# Designing a nanobody against a GatB/YqeY domain protein

The target is a GatB/YqeY domain-containing protein from Eubacteriales, possibly a single domain of it: MKSKDKFRASNINMARAAVLQAEKVDNRTLDDEEVVEILSREVKRRKEAIAEFEKGNRQDLVEQTKSEIEILLEYLPKQLTEEEIADIVQQVVYETGANSIRDMGKVMSAAMSKLKGCADGTLVSLIVKQHLS

The starting binder is a 118-residue nanobody: QWQLVESGGGLVQAGGSLRLSCTASGFTISDSESGWYRQTAGNEREWVAFIETDGGTYYADSVKGRFTISRDNAKNTVYLQMNSLKPEDTAVYYCAAFEISMLARSHWGQGTPVTVSS

This is the structural model for those sequences.
Amino acid sequence: MKSKDKFRASNINMARAAVLQAEKVDNRTLDDEEVVEILSREVKRRKEAIAEFEKGNRQDLVEQTKSEIEILLEYLPKQLTEEEIADIVQQVVYETGANSIRDMGKVMSAAMSKLKGCADGTLVSLIVKQHLS
Amino acid sequence: QWQLVESGGGLVQAGGSLRLSCTASGFTISDSESGWYRQTAGNEREWVAFIETDGGTYYADSVKGRFTISRDNAKNTVYLQMNSLKPEDTAVYYCAAFEISMLARSHWGQGTPVTVSS
Repeated sequence: MKSKDKFRASNINMARAAVLQAEKVDNRTLDDEEVVEILSREVKRRKEAIAEFEKGNRQDLVEQTKSEIEILLEYLPKQLTEEEIADIVQQVVYETGANSIRDMGKVMSAAMSKLKGCADGTLVSLIVKQHLS
Repeated sequence: QWQLVESGGGLVQAGGSLRLSCTASGFTISDSESGWYRQTAGNEREWVAFIETDGGTYYADSVKGRFTISRDNAKNTVYLQMNSLKPEDTAVYYCAAFEISMLARSHWGQGTPVTVSS
């Protein structure tokens, strides 16, 4: 049986379709940064779907959707670990002189600049808040 | 196409008010943390105001009490209401959105100039 091969092929085609659709809208070939943006949106949609599936106690769909995310991530740059994100956030806090949650906007702009495309944005936001609280 | 477009800037007398708008296309503003930043010639960009996905707001000390950030999710737009404007508020104002997603991304507008005359 080749059900895993069909599942993987279907998800690869989905990633390709998203890129191709964006290329048609802009009437040009997208660069790597633009491809990353499109595929990260596809990842985000699946993370949102997981939350709904967990709410509905549909663990089967949660696991399937997580597998779809893993396939999409193969087309994206290697992501930073939580520890690596925390190290960068700590550096940004020192460099900006931030010392409280009231500095959230100052730290977020600098952190996102350093972590663009290489980190989970929810995790970045959480770690920034932890450093400033 | 992923864009932030600022509008509402211009020339205003000291003590006056302006409302800046920042409309997102190609992504959903409610899924982002957003902020306003400003820059004068020869200086680094300065943070002004920030709004979280849950609606929490933060302000730089220089604008606290005079500026208000808000968001209209239906219009995919973030606003900066600027009251009691001073000449030192003169700058190019930039909107930024920081997507809360699997891959961190930032979007920046091209800026809208604000001039406050004495």

The site is mostly helical. The binder's CDR2 and framework cover target I101 to S109, while CDR3 lies between the target helix bearing S40 and the stretch from M112 to T122. Numbering is sequential along each chain and follows no antibody scheme. All structures and binding effects here are computed, and only experiments could confirm them.

1. The first variant applies Y58→K and S101→Y to the starting design, the initial reference. Binder Y58 rests on target I101 and M104, and S101 forms a backbone hydrogen bond with target G121. The pair is predicted to be strongly deleterious. No reliable pose emerges, so lost aromatic packing and crowding in CDR3 are only possible causes.

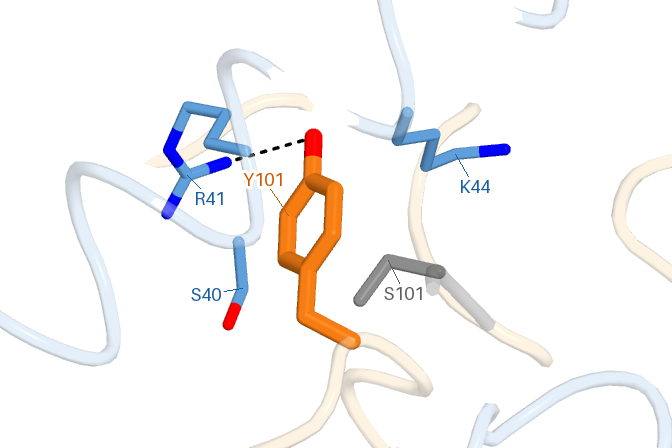
S101→Y near target S40, R41 and K44, with the old side chain gray, the new one orange and target residues blue. In every panel, a dashed line is a polar contact in that particular model; the text follows the consensus of the predictions, so the two can differ.

2. D31→Q replaces an aspartate paired with target K44 and close to E48; I100→S replaces an isoleucine lying against target G121 and T122. Predicted affinity decreases. Q31 has no steady contact, while the S100 backbone hydrogen-bonds to target T122. The lost salt bridge and nonpolar packing may together outweigh that bond.

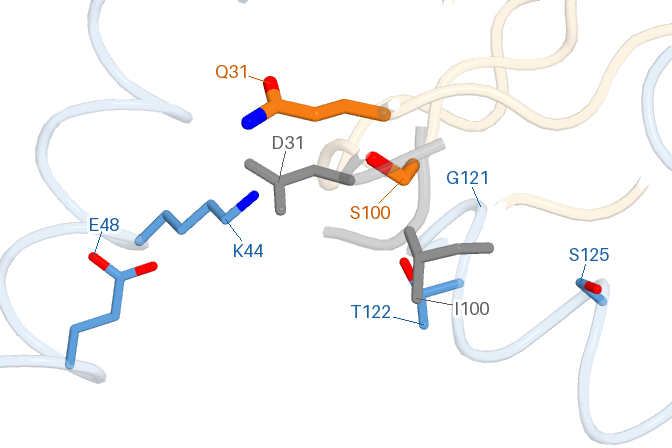
I100→S and D31→Q with target K44, E48, G121 and T122.

3. This variant combines E52→F, I100→L, A104→L and R105→P. Binder E52 and R105 form salt bridges with target K129 and E37, respectively. I100 meets target G121 and T122, and A104 touches target M112 while its backbone bonds to G117 and A119. Predicted affinity falls sharply. Without a dependable pose, no single edit can be blamed.

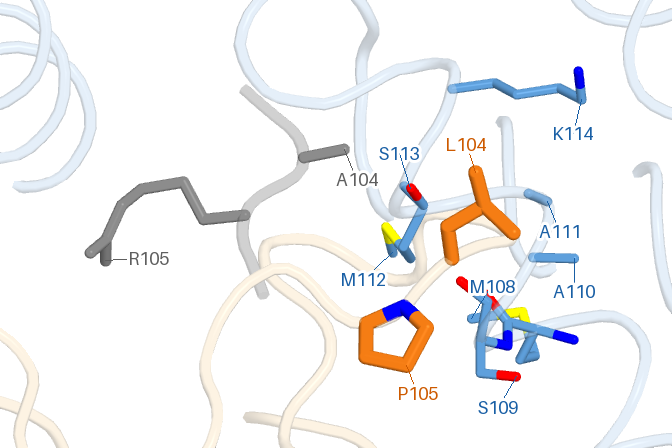
A104→L and R105→P overlaid on the reference pose, near target M108 and M112.

4. F50→R, S101→G, M102→G and S106→T come together. F50 covers target M104, G105 and M108, and S101 bonds to target G121; M102 grazes target A119 to G121, and S106 grazes target M112. The set is predicted to be very harmful. The pose is uncertain, but putting a charge against two methionines is plausibly costly.

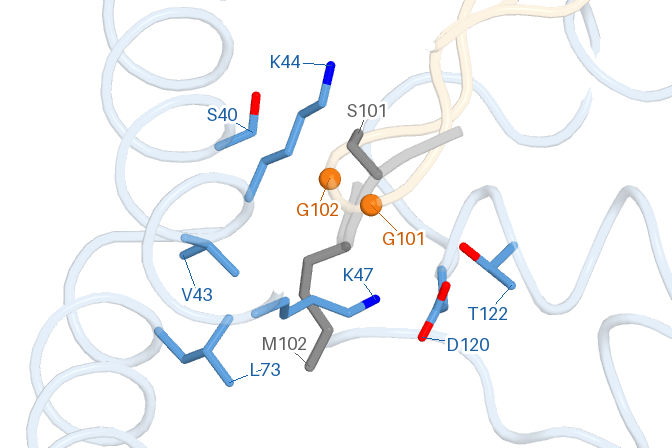
M102→G and S101→G overlaid on the reference pose, near target V43, K44 and K47.

5. F50→E replaces the ring on the target's methionines, and L103→Q replaces a leucine contacting target S40 and L76. Predicted affinity decreases greatly. The binder cannot be placed reliably. Both edits put polar groups at packing positions, where shedding water probably costs more than it returns.

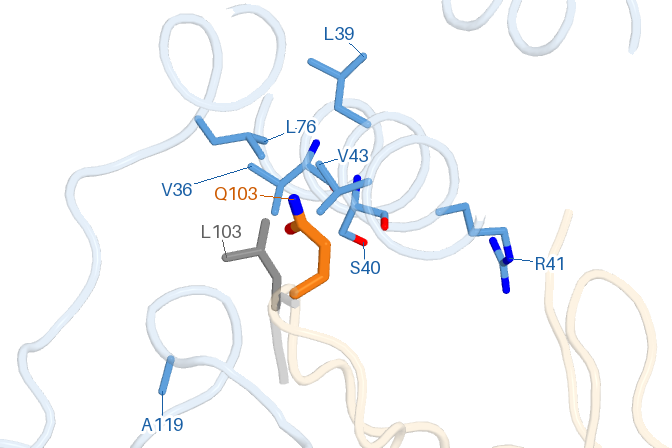
L103→Q overlaid on the reference pose, near target S40, V43 and L76.

6. M102→W and A104→F put aromatic rings where methionine skims target A119 to G121 and alanine sits against target M112. These edits are predicted to be strongly deleterious. No convincing pose results. With its backbone held against the target, binder position 104 may lack room for a ring.

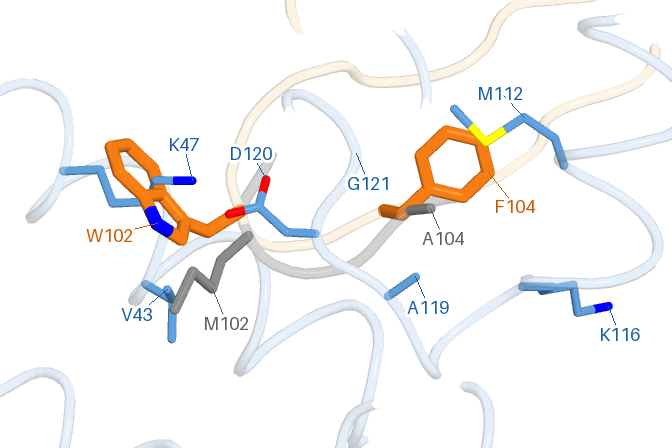
M102→W and A104→F overlaid on the reference pose, near target M112, A119 and G121.

7. A104→L and R105→P now appear by themselves, at the contacts with target M112 and E37. Predicted affinity drops steeply, with no trustworthy pose. This pair therefore suffices for a loss like that of variant 3. Leucine may crowd the site, while proline removes a charge and restricts the backbone.

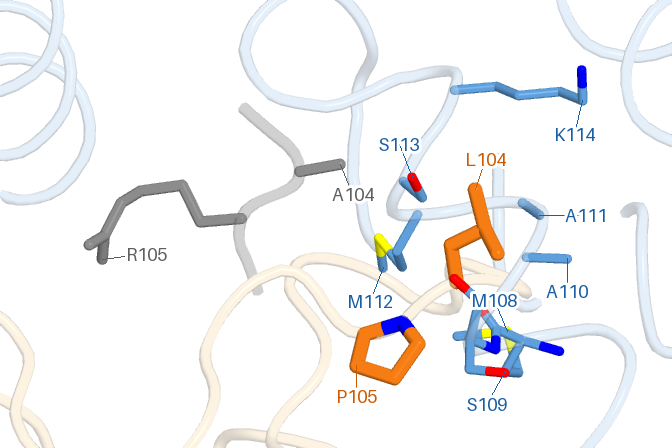
A104→L and R105→P overlaid on the reference pose, near target S109, M112 and S113.

8. S101→Y and A104→H enlarge two small residues whose backbones bond to target G121, G117 and A119. The combination is predicted to be highly harmful. Its pose is unresolved, but the result fits the idea that this part of CDR3 needs small side chains to approach closely.

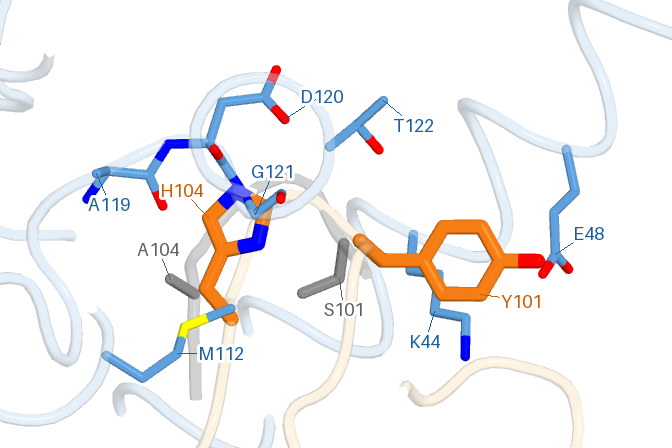
A104→H and S101→Y overlaid on the reference pose, near target K44, M112 and G121.

9. S101→G and M102→G remove the side chains from the serine bonded to target G121 and the loosely contacting methionine beside it. Predicted affinity increases, and this variant becomes the reference. G102 takes over the backbone bond to target G121, G101 brushes target K44 and K47, and L103 gains packing against target G117. Glycine's flexibility probably lets the loop settle. The loss in variant 4 thus points to F50→R, S106→T or both.

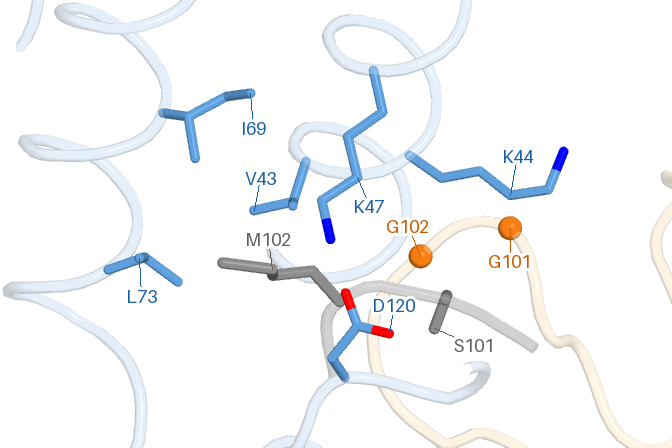
M102→G and S101→G with target V43, K44, K47 and D120.

10. The edits are F50→T, Y58→L, Y59→E and L103→H. Binder F50 and Y58 cover the patch around target M104, Y59 lightly touches target R102, and L103 fits against target S40, V43 and G117. The variant is predicted to be severely deleterious. No pose is reliable, though weakening two hydrophobic contact regions at once is a likely cause.

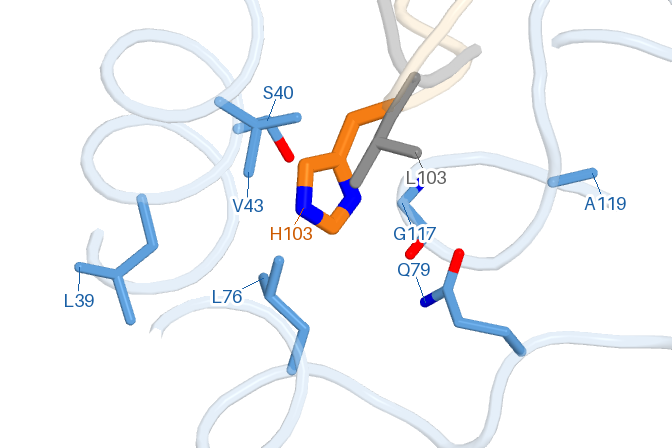
L103→H overlaid on the reference pose, near target S40, V43 and G117.

11. I100→L reshapes a side chain on target G121 and T122, and A104→G removes a methyl group from contact with target M112 and L115. The pair is predicted to be neutral, so the reference stands. L100 keeps the packing but loses the hydrogen bonds to target T122, and G104 retains only the bond to target A119. New contacts, including a salt bridge from binder E33 to target K129, may compensate.

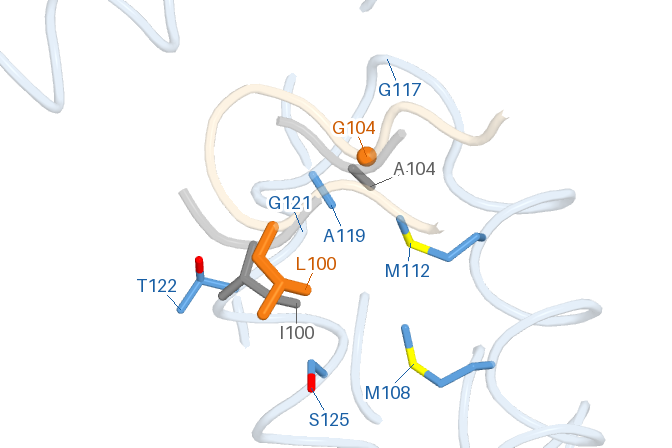
A104→G and I100→L with target M112, A119, G121 and T122.

12. Y58→R replaces the ring on target I101 and M104, and L103→V shortens the residue against target S40, V43 and G117. The edits are predicted to be harmless but bring no clear gain, and are not kept. V103 has the same partners as leucine. R58 lies along target I101 and R102 and hydrogen-bonds to the I101 backbone, perhaps making up for the missing ring.

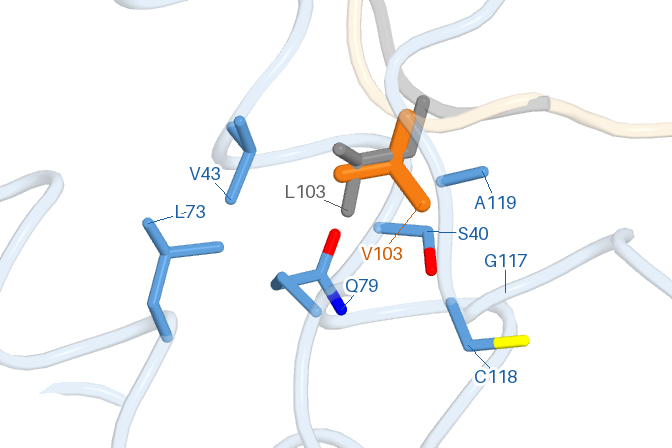
L103→V with target S40, V43 and G117.

13. Y58→L alters the contact with target I101 and M104, while S106→Y enlarges a serine that just reaches target M112. Predicted affinity decreases. Y106 spreads over target M112, S113 and K116, but L58 only grazes target I101. The loss at binder position 58 may exceed the gain, although the edits cannot be separated.

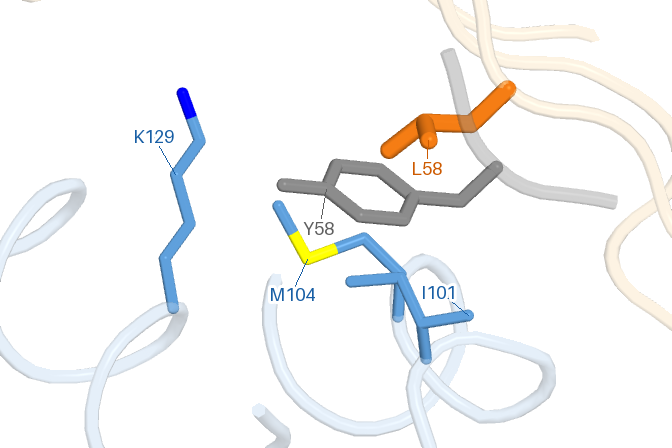
Y58→L with target I101, M104 and K129.

14. I100→L is paired with R105→S. The isoleucine lies on target G121 and T122; the arginine bridges to target E37 but sits near the positive R41. The pair is predicted to be beneficial and enters the reference. L100 packs against target G121 and S125 with its bonds to T122 intact, and S105 brushes target M112. Binder E99 replaces D31 as the partner of target K44, and binder E33 pairs with target K129. Relief of charge repulsion may contribute, but neither edit is tested alone.

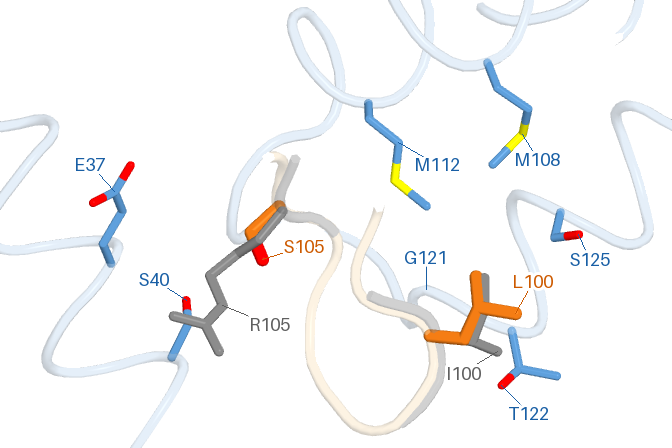
I100→L and R105→S with target E37, M112, G121 and S125.

15. Next come S32→N, E33→D, S34→M and G56→T. Of the old residues, only E33 makes steady contacts, with target S125 and K129. Predicted affinity increases, and all four edits are carried forward. N32 grazes target K44, D33 grazes target M108 and S125, and binder M34 and T56 have no steady partners. Binder D31 regains target K44 and binder W47 adds contact with target D103, but the edited residues' own contacts do not explain the gain.

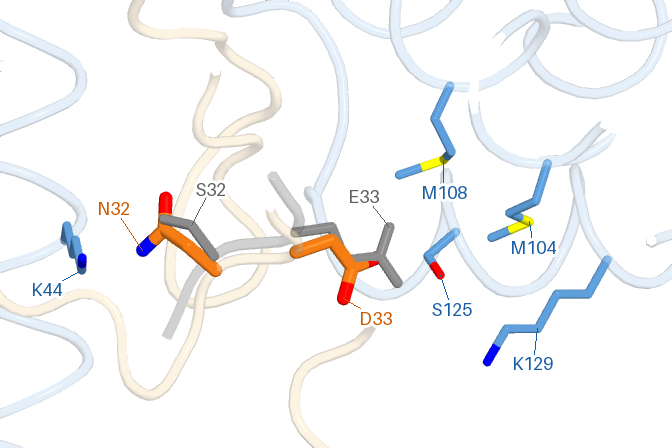
E33→D and S32→N with target K44, M108, S125 and K129.

16. F50→V shrinks the residue covering target M104, G105 and M108, and E52→P replaces the acid paired with target K129. The variant is predicted to be harmful. V50 reaches only target M104, and P52 touches target K129 without a salt bridge. Either loss could account for the result.

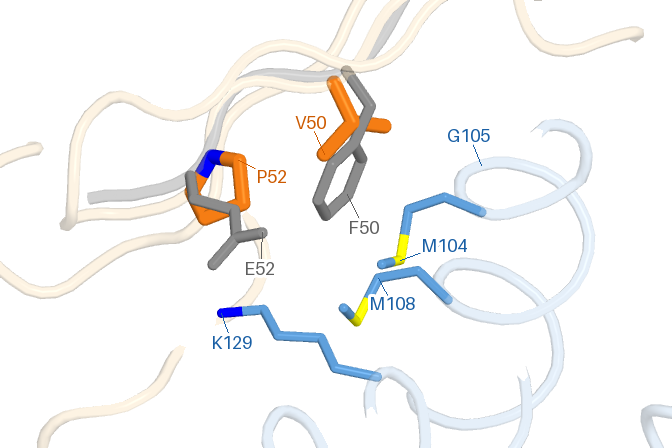
F50→V and E52→P with target M104, G105, M108 and K129.

17. D31→N, E52→D, E99→T and G101→H are combined. Binder D31 and E99 both pair with target K44, E52 pairs with target K129, and G101 skims target K44 and K47. Predicted affinity decreases sharply. D52 keeps its salt bridge, but N31 and H101 lack steady contacts, T99 touches the target only lightly, and binder L100 loses its packing on target G121. Leaving target K44 without either acid, or displacing the loop with histidine, may be responsible.

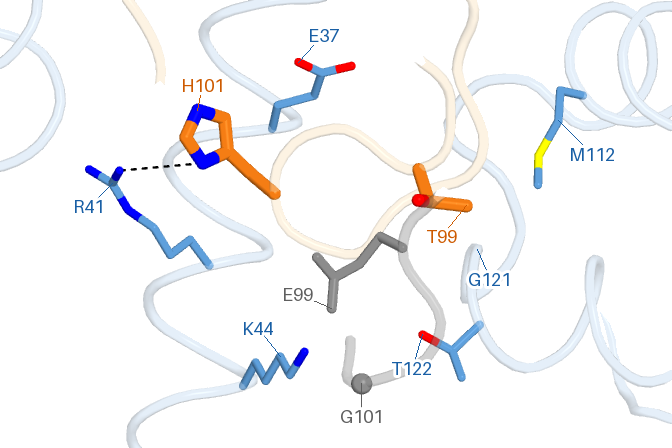
E99→T and G101→H with target K44, M112, G121 and T122.

Variant 15 is the best design overall, with a confidently modelled interface and predicted binding far better than at the start. It carries S32→N, E33→D, S34→M, G56→T, I100→L, S101→G, M102→G and R105→S.

Its sequence is: QWQLVESGGGLVQAGGSLRLSCTASGFTISDNDMGWYRQTAGNEREWVAFIETDGTTYYADSVKGRFTISRDNAKNTVYLQMNSLKPEDTAVYYCAAFELGGLASSHWGQGTPVTVSS

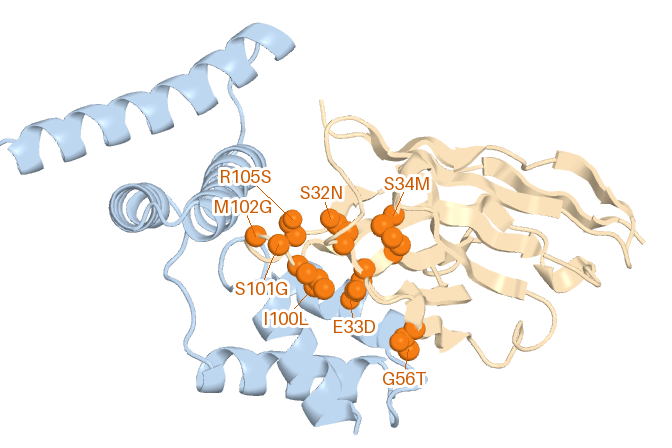
The final complex, with the target pale blue, the binder pale orange and side chains that differ from the start as orange spheres.

Against this target, the predictions favor a CDR3 that binds closely through its backbone: glycines at binder 101 and 102, alanine or perhaps glycine at 104, and aliphatic side chains at 100 and 103. Leucine at 100 is favored together with serine at 105. They also favor binder F50 on the target's methionine patch, tyrosine or perhaps arginine at binder 58, acids at binder 31 and 99 facing target K44, and an acid at binder 52 facing target K129. Framework Y37, W47 and W108 contribute contacts but are untested.

The predictions disfavor variants with bulk at binder 101 or 104, proline at 105, small or charged residues at 50, leucine at 58, or polar residues at 100 or 103. Because every variant contains several edits, these preferences for individual positions remain inferences.